Q: An isoleucine on one of the target's loops meets both a phenylalanine and an arginine from a nanobody. The target is a DUF1842 domain-containing protein from Chromatiaceae, possibly just one domain of it.

Its sequence is: MKAMETEFYLVKLDFRPEIAGAGSMTLQLAVNPKRGTLNGRAEGLMRLGILQGSHFSANASGNLYKTGLKSMTRVVGMEGRATVSVPPPETGCYLTTFKASFAIDDDWNGVGSFAAGANIYDCHVTRAG

The nanobody binder starts as: QVQLQESGGGLVQPGGSLRLSCAASGRTDSTLSAGWFRQAPGKGREFVASIAVIFDRTDYTDSVKGRFTISRDNAKNTMYLQMNNLKPEDTATYYCARGVLPPHSRRPEEYDHWGQGTQVTVSS

Predicted structure:
């Protein structure tokens, strides 16, 4: 864990919804631990229940801050732009804001939320790679 | 470290208004939630309002909905609670708080940093 603090590294996170059938995403991050900065790409799905949802992709950047706490040792806030695909039968996409924030332990597991537009999706965060 | 200082409390007649301020200093970017709690004598701390720091999503206890508004000014690292149409039942010490977790619960245990409190007294 600590061996990677001085060099750039990659992290892949899964955001799984707290409410079944709600939005989810995967966030791929490039982390600069010396500067406490991150750049990332997100792909995800925004939905309510079993209805067909809206897929999105996003680019974002942000910061990673140490909390001084034992359990959730770092907090991340990220902002950027998302391209949201309209669900069929309509076609097209639109650009909107992307935001994500999450609190994690040393293994990159924790809780957080994301939004591509107006709806906020609360998630459990786990490291996928 | 995050330090919080409340201000703006006081004595007000029923129906009056006050605006509380919570100035934050230190590593405020290490927190994802901010909120207000209140404590009347002989009672525990009661949730009043919270705001998600990144998303500005707000939550209010039922007894203050439509009367109180939580807001933030990120440039000044300051959170506010606008309190309108005050009632004697609102009399309490008001505390601001910030936590590392996003707002998921109204429990004071979810918050990691607290101010010293400011007194609000509503009496006729």
């Amino acid at each position: 864990m600590k061996a990677m603090e001085t060099e750039f590294y990659l992290v892949k996170l899964d955001f799984r919804p707290e409410i079944a059938g709600a939005g989810s995403m995967t966030l791929q991050l490039a982390v600069n631990p010396k500067r406490g900065t991150l750049n990332g790409r997100a792909e995800g799905l925004m939905r309510l229940g079993i209805l067909q949802g809206s897929h999105f992709s996003a680019n974002a950047s942000g910061n990673l801050y140490k909390t001084g706490l034992k359990s959730m040792t770092r907090v991340v806030g990220m902002e950027g732009r998302a391209t949201v695909s309209v669900p069929p039968p309509e076609t097209g996409c639109y650009l909107t804001t992307f935001k994500a924030s999450f609190a994690i332990d040393d293994d990159w597991n924790g809780v957080g939320s994301f939004a591509a537009g107006a709806n906020i999706y609360d998630c459990h965060v786990t490291r996928a790679g | 470290q995050v330090q919080l200082q409340e201000s703006g409390g006081g004595l007000v007649q029923p129906g009056g208004s006050l605006r509380l301020s919570c100035a934050a200093s230190g590593r405020t970017d290490s927190t994802l939630s901010a909120g207000w709690f209140r404590q009347a004598p002989g009672k525990g701390r009661e949730f009043v309002a919270s705001i998600a720091v990144i998303f500005d999503r707000t939550d209010y206890t039922d007894s203050v909905k439509g009367r109180f508004t939580i807001s933030r000014d990120n440039a000044k690292n300051t959170m506010y609670l606008q309190m309108n149409n005050l009632k004697p039942e609102d009399t309490a010490t008001y505390y601001c708080a910030r936590g590392v977790l996003p707002p998921h619960s109204r429990r004071p245990e979810e918050y990691d940093h607290w101010g010293q409190g400011t007194q609000v007294t509503v009496s006729s």

How should I read the trials?

A: Structures and binding effects alike are computed predictions, not measurements. Each trial makes swaps in the running best binder and is compared with it. Numbering runs sequentially along each chain, with no antibody scheme.

Q: In CDR1, binder Arg27 hydrogen-bonds to the backbone of target Lys66 and Thr67. What does Arg27 to Ile do?

A: The modelled interaction gets much weaker. Ile27 makes no lasting contact, and binder Leu32 loses target Ser101 and Phe102, although binder Phe55 picks up that serine. A branched, oily side chain may suit this polar spot poorly.

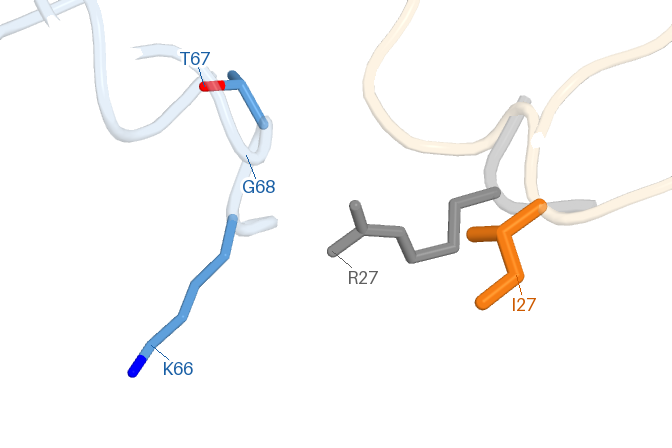
Arg27 to Ile near target Lys66 and Thr67, with the old side chain gray, the new one orange and target residues blue. Throughout, dashed lines are the polar contacts of just the one model drawn; a bond that most other predictions lack is treated as absent in the text.

Q: Binder Ile54 touches target Ser101; Phe55 covers a target patch of Lys99, Ala100, Ser113, Phe114, Ala115 and Ile120; Arg57 meets target Ile120 and Asp122; and Val100 rests on target Thr67 and Leu69. What about Ile54 to Arg, Phe55 to His, Arg57 to Lys and Val100 to Phe?

A: That is a far poorer predicted binder, with no reliable placement on the target. Disrupted packing is plausible, but no single swap can be blamed.

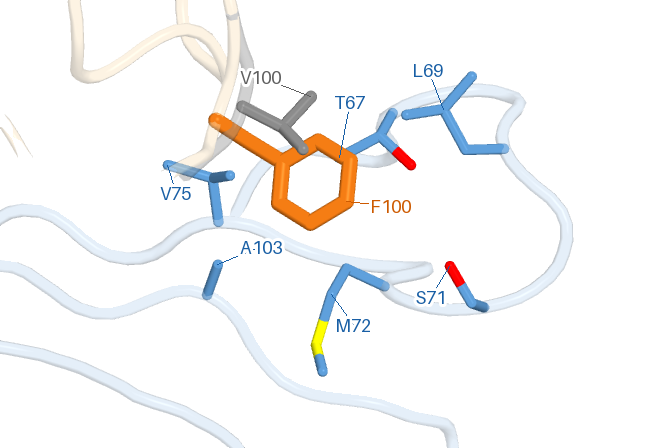
Val100 to Phe, overlaid on the earlier pose, near target Thr67, Leu69 and Val75.

Q: And Ile54 to Met with Val100 to His, at those same contacts with target Ser101, Thr67 and Leu69?

A: The pair is predicted to weaken binding. Met54 adds target Gly77, Glu79 and a backbone hydrogen bond to Lys99, while binder Leu101 reaches target Met72. His100 trades target Leu69 for Val75. Perhaps a polar ring among these oily residues costs more than the additions return.

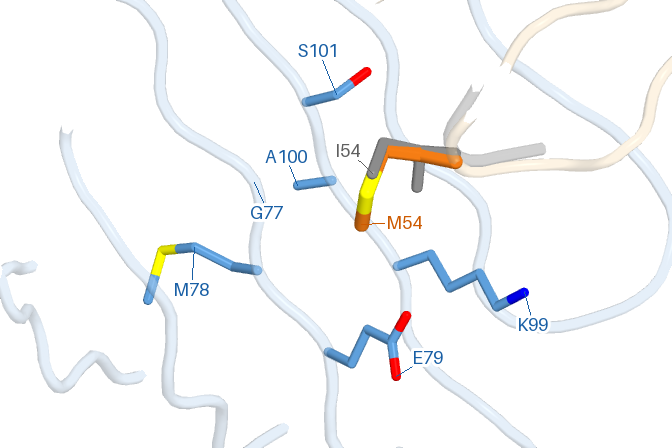
Ile54 to Met beside target Gly77, Glu79, Lys99 and Ser101.

Q: Binder Arg57 forms a salt bridge with target Asp122, and Val100 still lies against target Thr67 and Leu69. What follows Arg57 to Gln and Val100 to Leu?

A: The modelled interaction weakens sharply, leaving the bound arrangement uncertain. Lost positive charge or a longer side chain at 100 could be responsible.

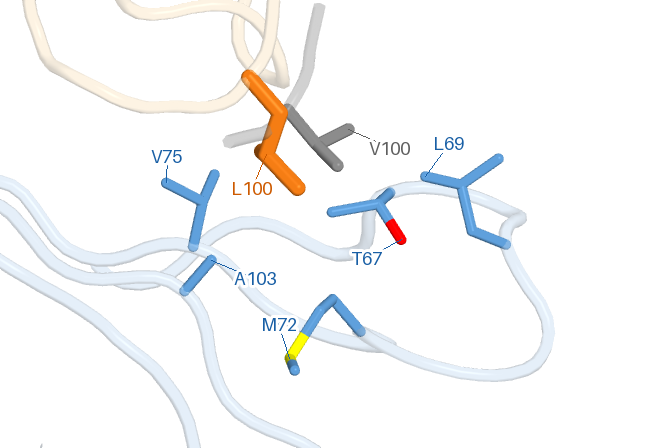
Val100 to Leu among target Thr67, Leu69, Met72 and Val75.

Q: Take Arg27 to His and Phe55 to Gln, replacing the partners of the target's Lys66–Thr67 backbone and its Phe114 patch. What happens?

A: They are predicted to weaken binding greatly, and no trustworthy contacts emerge. Glutamine may cover the patch less well than a flat aromatic ring, though its effect is not isolated.

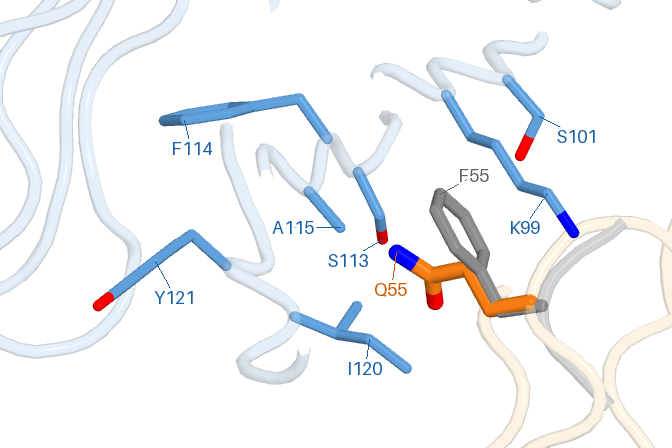
Phe55 to Gln, overlaid on the earlier pose, near target Lys99, Phe114 and Ile120.

Q: Alongside those two positions, binder Ser30 touches target Thr67, and Leu32 touches target Val75, Ser101 and Phe102. How do Arg27 to Asn, Ser30 to Asp, Leu32 to Met and Phe55 to Arg fare?

A: They make a much poorer predicted binder that cannot be placed with confidence. Arg55 would bring positive charge near target Lys99, one possible cause among several.

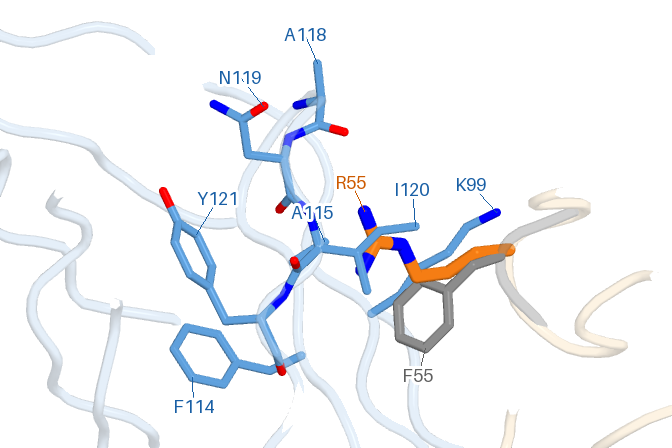
Phe55 to Arg, overlaid on the earlier pose, near target Lys99, Ala115 and Ile120.

Q: What about Phe55 to Ile alone, on the target patch around Phe114 and Ala115?

A: The modelled interaction gets weaker, so the start remains the running best. Ile55 keeps most of the patch but loses target Ala115, and binder Leu32 loses target Ser101 and Phe102. A new salt bridge from binder Asp56 to target Lys99 does not compensate. The patch seems to prefer a broad ring to a smaller hydrophobic group.

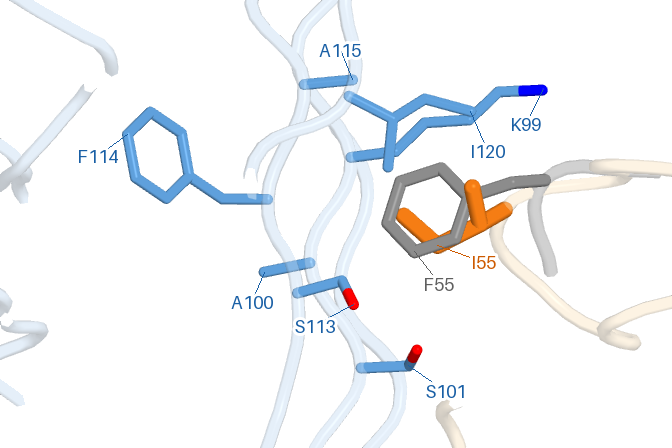
Phe55 to Ile against target Lys99, Phe114, Ala115 and Ile120.

Q: In CDR3, binder Pro103 has no consistent target partner. What does Pro103 to Arg do?

A: It is predicted to strengthen binding and joins the running best. Arg103 forms a salt bridge with target Glu18, hydrogen-bonds to the backbone of Gly112 and Cys123, and rests against Asp122. Binder Pro102 gains target Gly112 and, along with binder Phe55, meets target Ser101, which binder Leu32 releases. Arginine's length and charged tip probably let it reach previously unused polar groups.

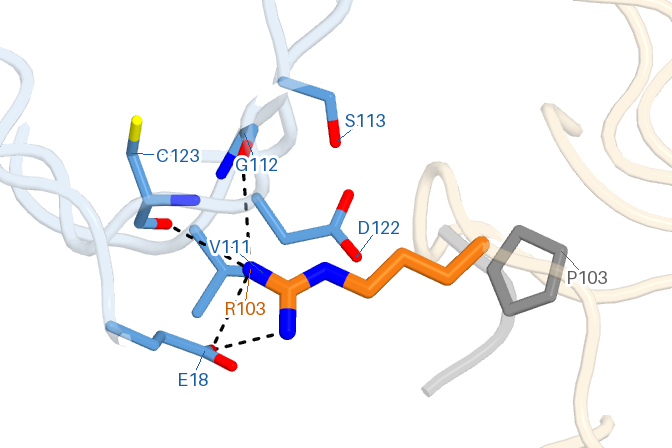
Pro103 to Arg near target Glu18, Gly112, Asp122 and Cys123.

Q: Binder Arg27 now bonds only to the backbone of target Lys66, and Glu110 has no regular contact. What about Arg27 to Gln with Glu110 to Asp?

A: This is a better predicted binder, and both swaps carry forward. Gln27 only grazes target Lys66 and Thr67, and Asp110 remains unengaged. Binder Val100 gains target Val75, and Pro102 gains target Phe102, but the swapped residues' own contacts don't explain the improvement.

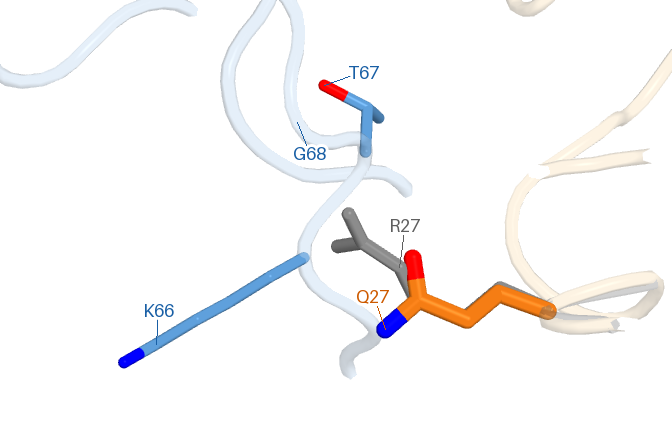
Arg27 to Gln beside target Lys66, Thr67 and Gly68.

Q: With binder Ile54 on target Ser101 and Phe55 on the target's Phe114 patch, what comes of Ile54 to Phe and Phe55 to Lys?

A: Predicted binding is about level, and the running best stands. Phe54 takes over the patch, while Lys55 touches target Ile120 and hydrogen-bonds to the backbone of Gly117. Apparently either position can supply the ring.

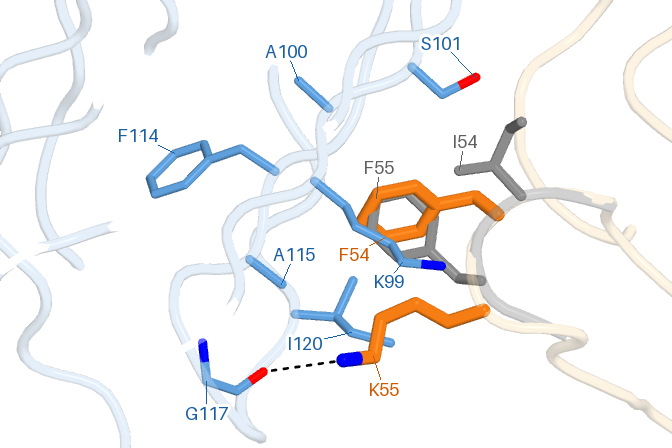
Ile54 to Phe and Phe55 to Lys near target Phe114, Gly117 and Ile120.

Q: Consider Leu32 to Ser, Phe55 to Asp, Arg57 to Tyr and Asp112 to Met. The old residues meet target Val75, the Phe114 patch, Ile120 with Asp122, and Leu69, respectively. What is the result?

A: The modelled interaction gets far weaker, with no dependable binding geometry. Stripping hydrophobic side chains from 32 and 55 may contribute, but the swaps cannot be separated.

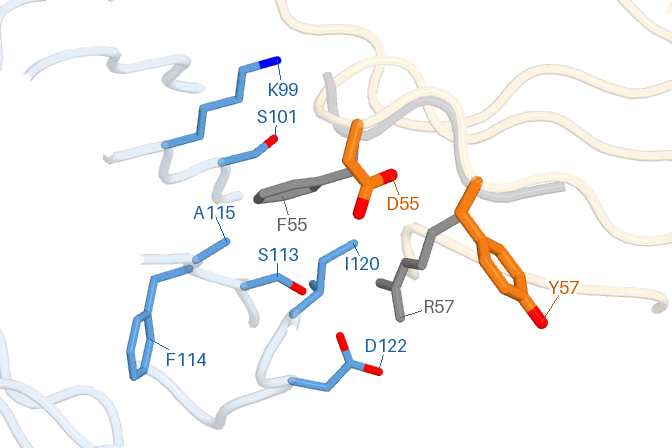
Phe55 to Asp and Arg57 to Tyr, overlaid on the earlier pose, near target Phe114, Ile120 and Asp122.

Q: Binder Leu32 leans on target Val75, while Leu101 just brushes target Val111. What of Leu32 to Glu and Leu101 to Ser?

A: Together they are predicted to weaken binding severely, and the binder's position becomes unclear. Burying a charge against target Val75 is probably costly, though Leu101 could also support its own loop.

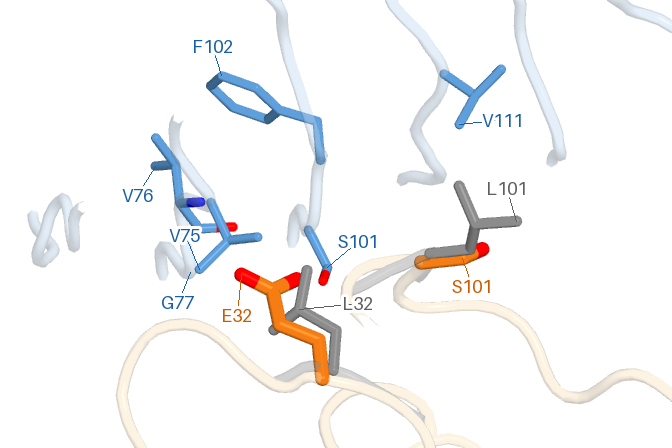
Leu32 to Glu and Leu101 to Ser, overlaid on the earlier pose, near target Val75, Phe102 and Val111.

Q: How about Leu32 to Val, again at target Val75, with Arg103 to Asn, where the arginine bonds to target Glu18, Gly112 and Cys123?

A: The result is a poorer predicted binder. Val32 keeps target Val75, but Asn103 exchanges those bonds for hydrogen bonds to target Ser113 and Asp122. The binder's CDR3 also loses contacts with target Met72 and Phe102. Asparagine likely lacks the reach and charge, although the smaller valine may share the blame.

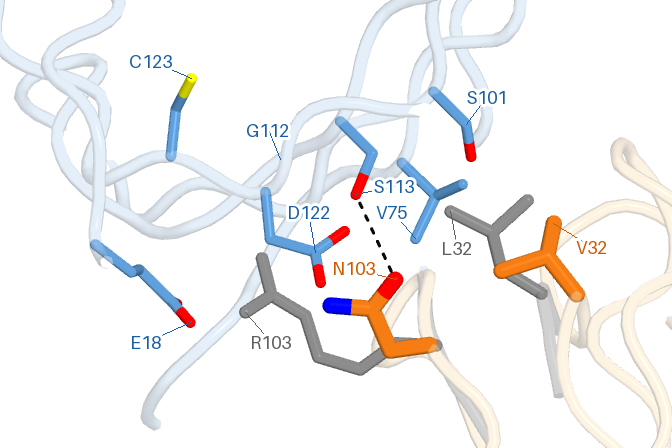
Arg103 to Asn and Leu32 to Val with target Glu18, Val75, Ser113 and Asp122.

Q: Binder Gln27 skims target Lys66 and Thr67, Ile54 touches target Ser101, and binder Val53 and His104 currently have no stable partners. What about Gln27 to Arg, Val53 to Leu, Ile54 to Phe and His104 to Pro?

A: The modelled interaction gets stronger, and all four enter the running best. Phe54 spreads over target Gly77, Met78, Glu79, Lys99, Ala100 and Ser101, with a backbone hydrogen bond to Lys99. Binder Val100 gains target Ala103, while Phe55 loses target Ala115. The other swapped residues make little or no contact, so a second ring on the target's strands is a plausible but unproven cause.

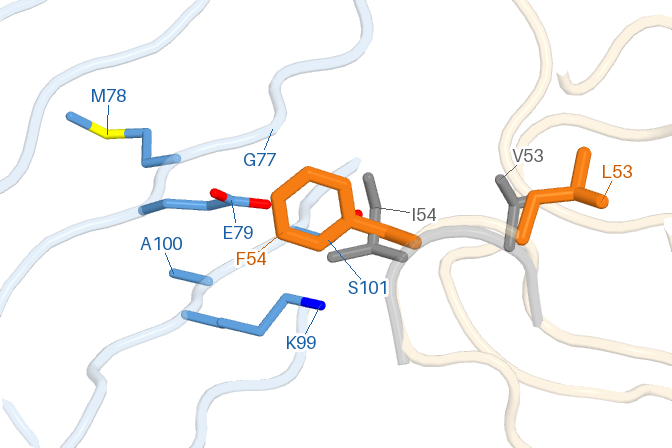
Ile54 to Phe and Val53 to Leu near target Gly77, Met78, Glu79 and Lys99.

Q: Now binder Arg27 grazes target Lys66, Leu32 meets target Val75 and Phe102, Phe55 holds its patch, and Pro102 touches target Ser101, Phe102, Val111 and Gly112. What follows Arg27 to Lys, Leu32 to Phe, Phe55 to Leu and Pro102 to Glu?

A: The set is predicted to weaken binding. Lys27 has no steady partner, Leu55 retains only target Lys99 and Ile120, and Glu102 only target Ser101. Phe32 covers more surface and binder Arg103 adds a salt bridge to target Asp122, but the lost packing probably outweighs such gains.

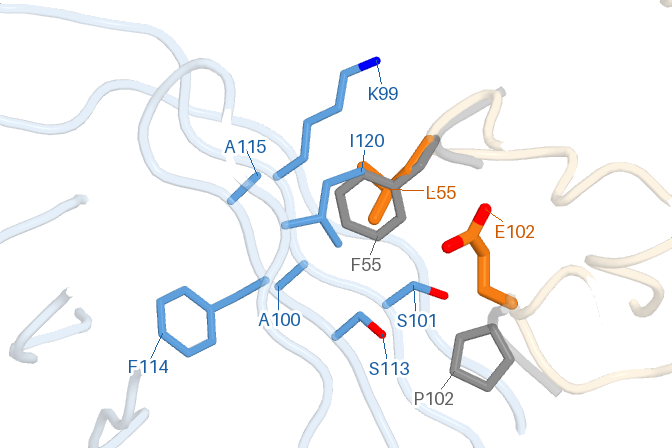
Phe55 to Leu and Pro102 to Glu near target Lys99, Ser101 and Ile120.

Q: Binder Arg57 still lies on target Ile120 and pairs with Asp122. What does Arg57 to Lys do alone?

A: The modelled interaction is essentially unchanged, so the running best keeps arginine. Lys57 touches target Ile120 without the salt bridge, suggesting that the bridge matters little here.

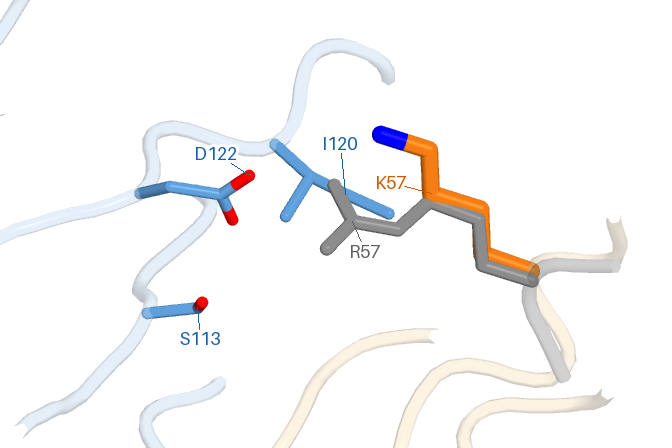
Arg57 to Lys beside target Ser113, Ile120 and Asp122.

Q: Which design is best overall?

A: The one carrying Val53 to Leu, Ile54 to Phe, Pro103 to Arg, His104 to Pro and Glu110 to Asp, with Arg27 restored. It is a far better predicted binder than the start, with a confidently modelled interface.

Its sequence is: QVQLQESGGGLVQPGGSLRLSCAASGRTDSTLSAGWFRQAPGKGREFVASIALFFDRTDYTDSVKGRFTISRDNAKNTMYLQMNNLKPEDTATYYCARGVLPRPSRRPEDYDHWGQGTQVTVSS

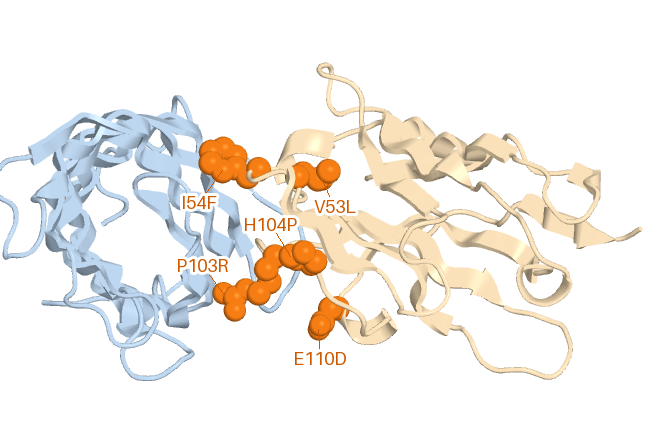
The final complex, with the target pale blue, the binder pale orange and side chains that differ from the start as orange spheres.

Q: What does this target want from a binder?

A: The predictions favor hydrophobic cover across its strands: aromatic rings at binder positions 54 and 55, leucine at 32 against target Val75, and compact Val100 and Pro102 in CDR3. They also favor a long, positive side chain at binder 103 reaching target Glu18, with arginine there the only gain isolated by a single swap. Binder 57 accepts arginine or lysine, and 27 arginine or glutamine.

They argue against isoleucine at 27 and against leaving the target's Phe114 patch without a ring. Less certainly, because these swaps come in groups, they disfavor serine or glutamate at 32, larger residues at 100 and glutamate at 102.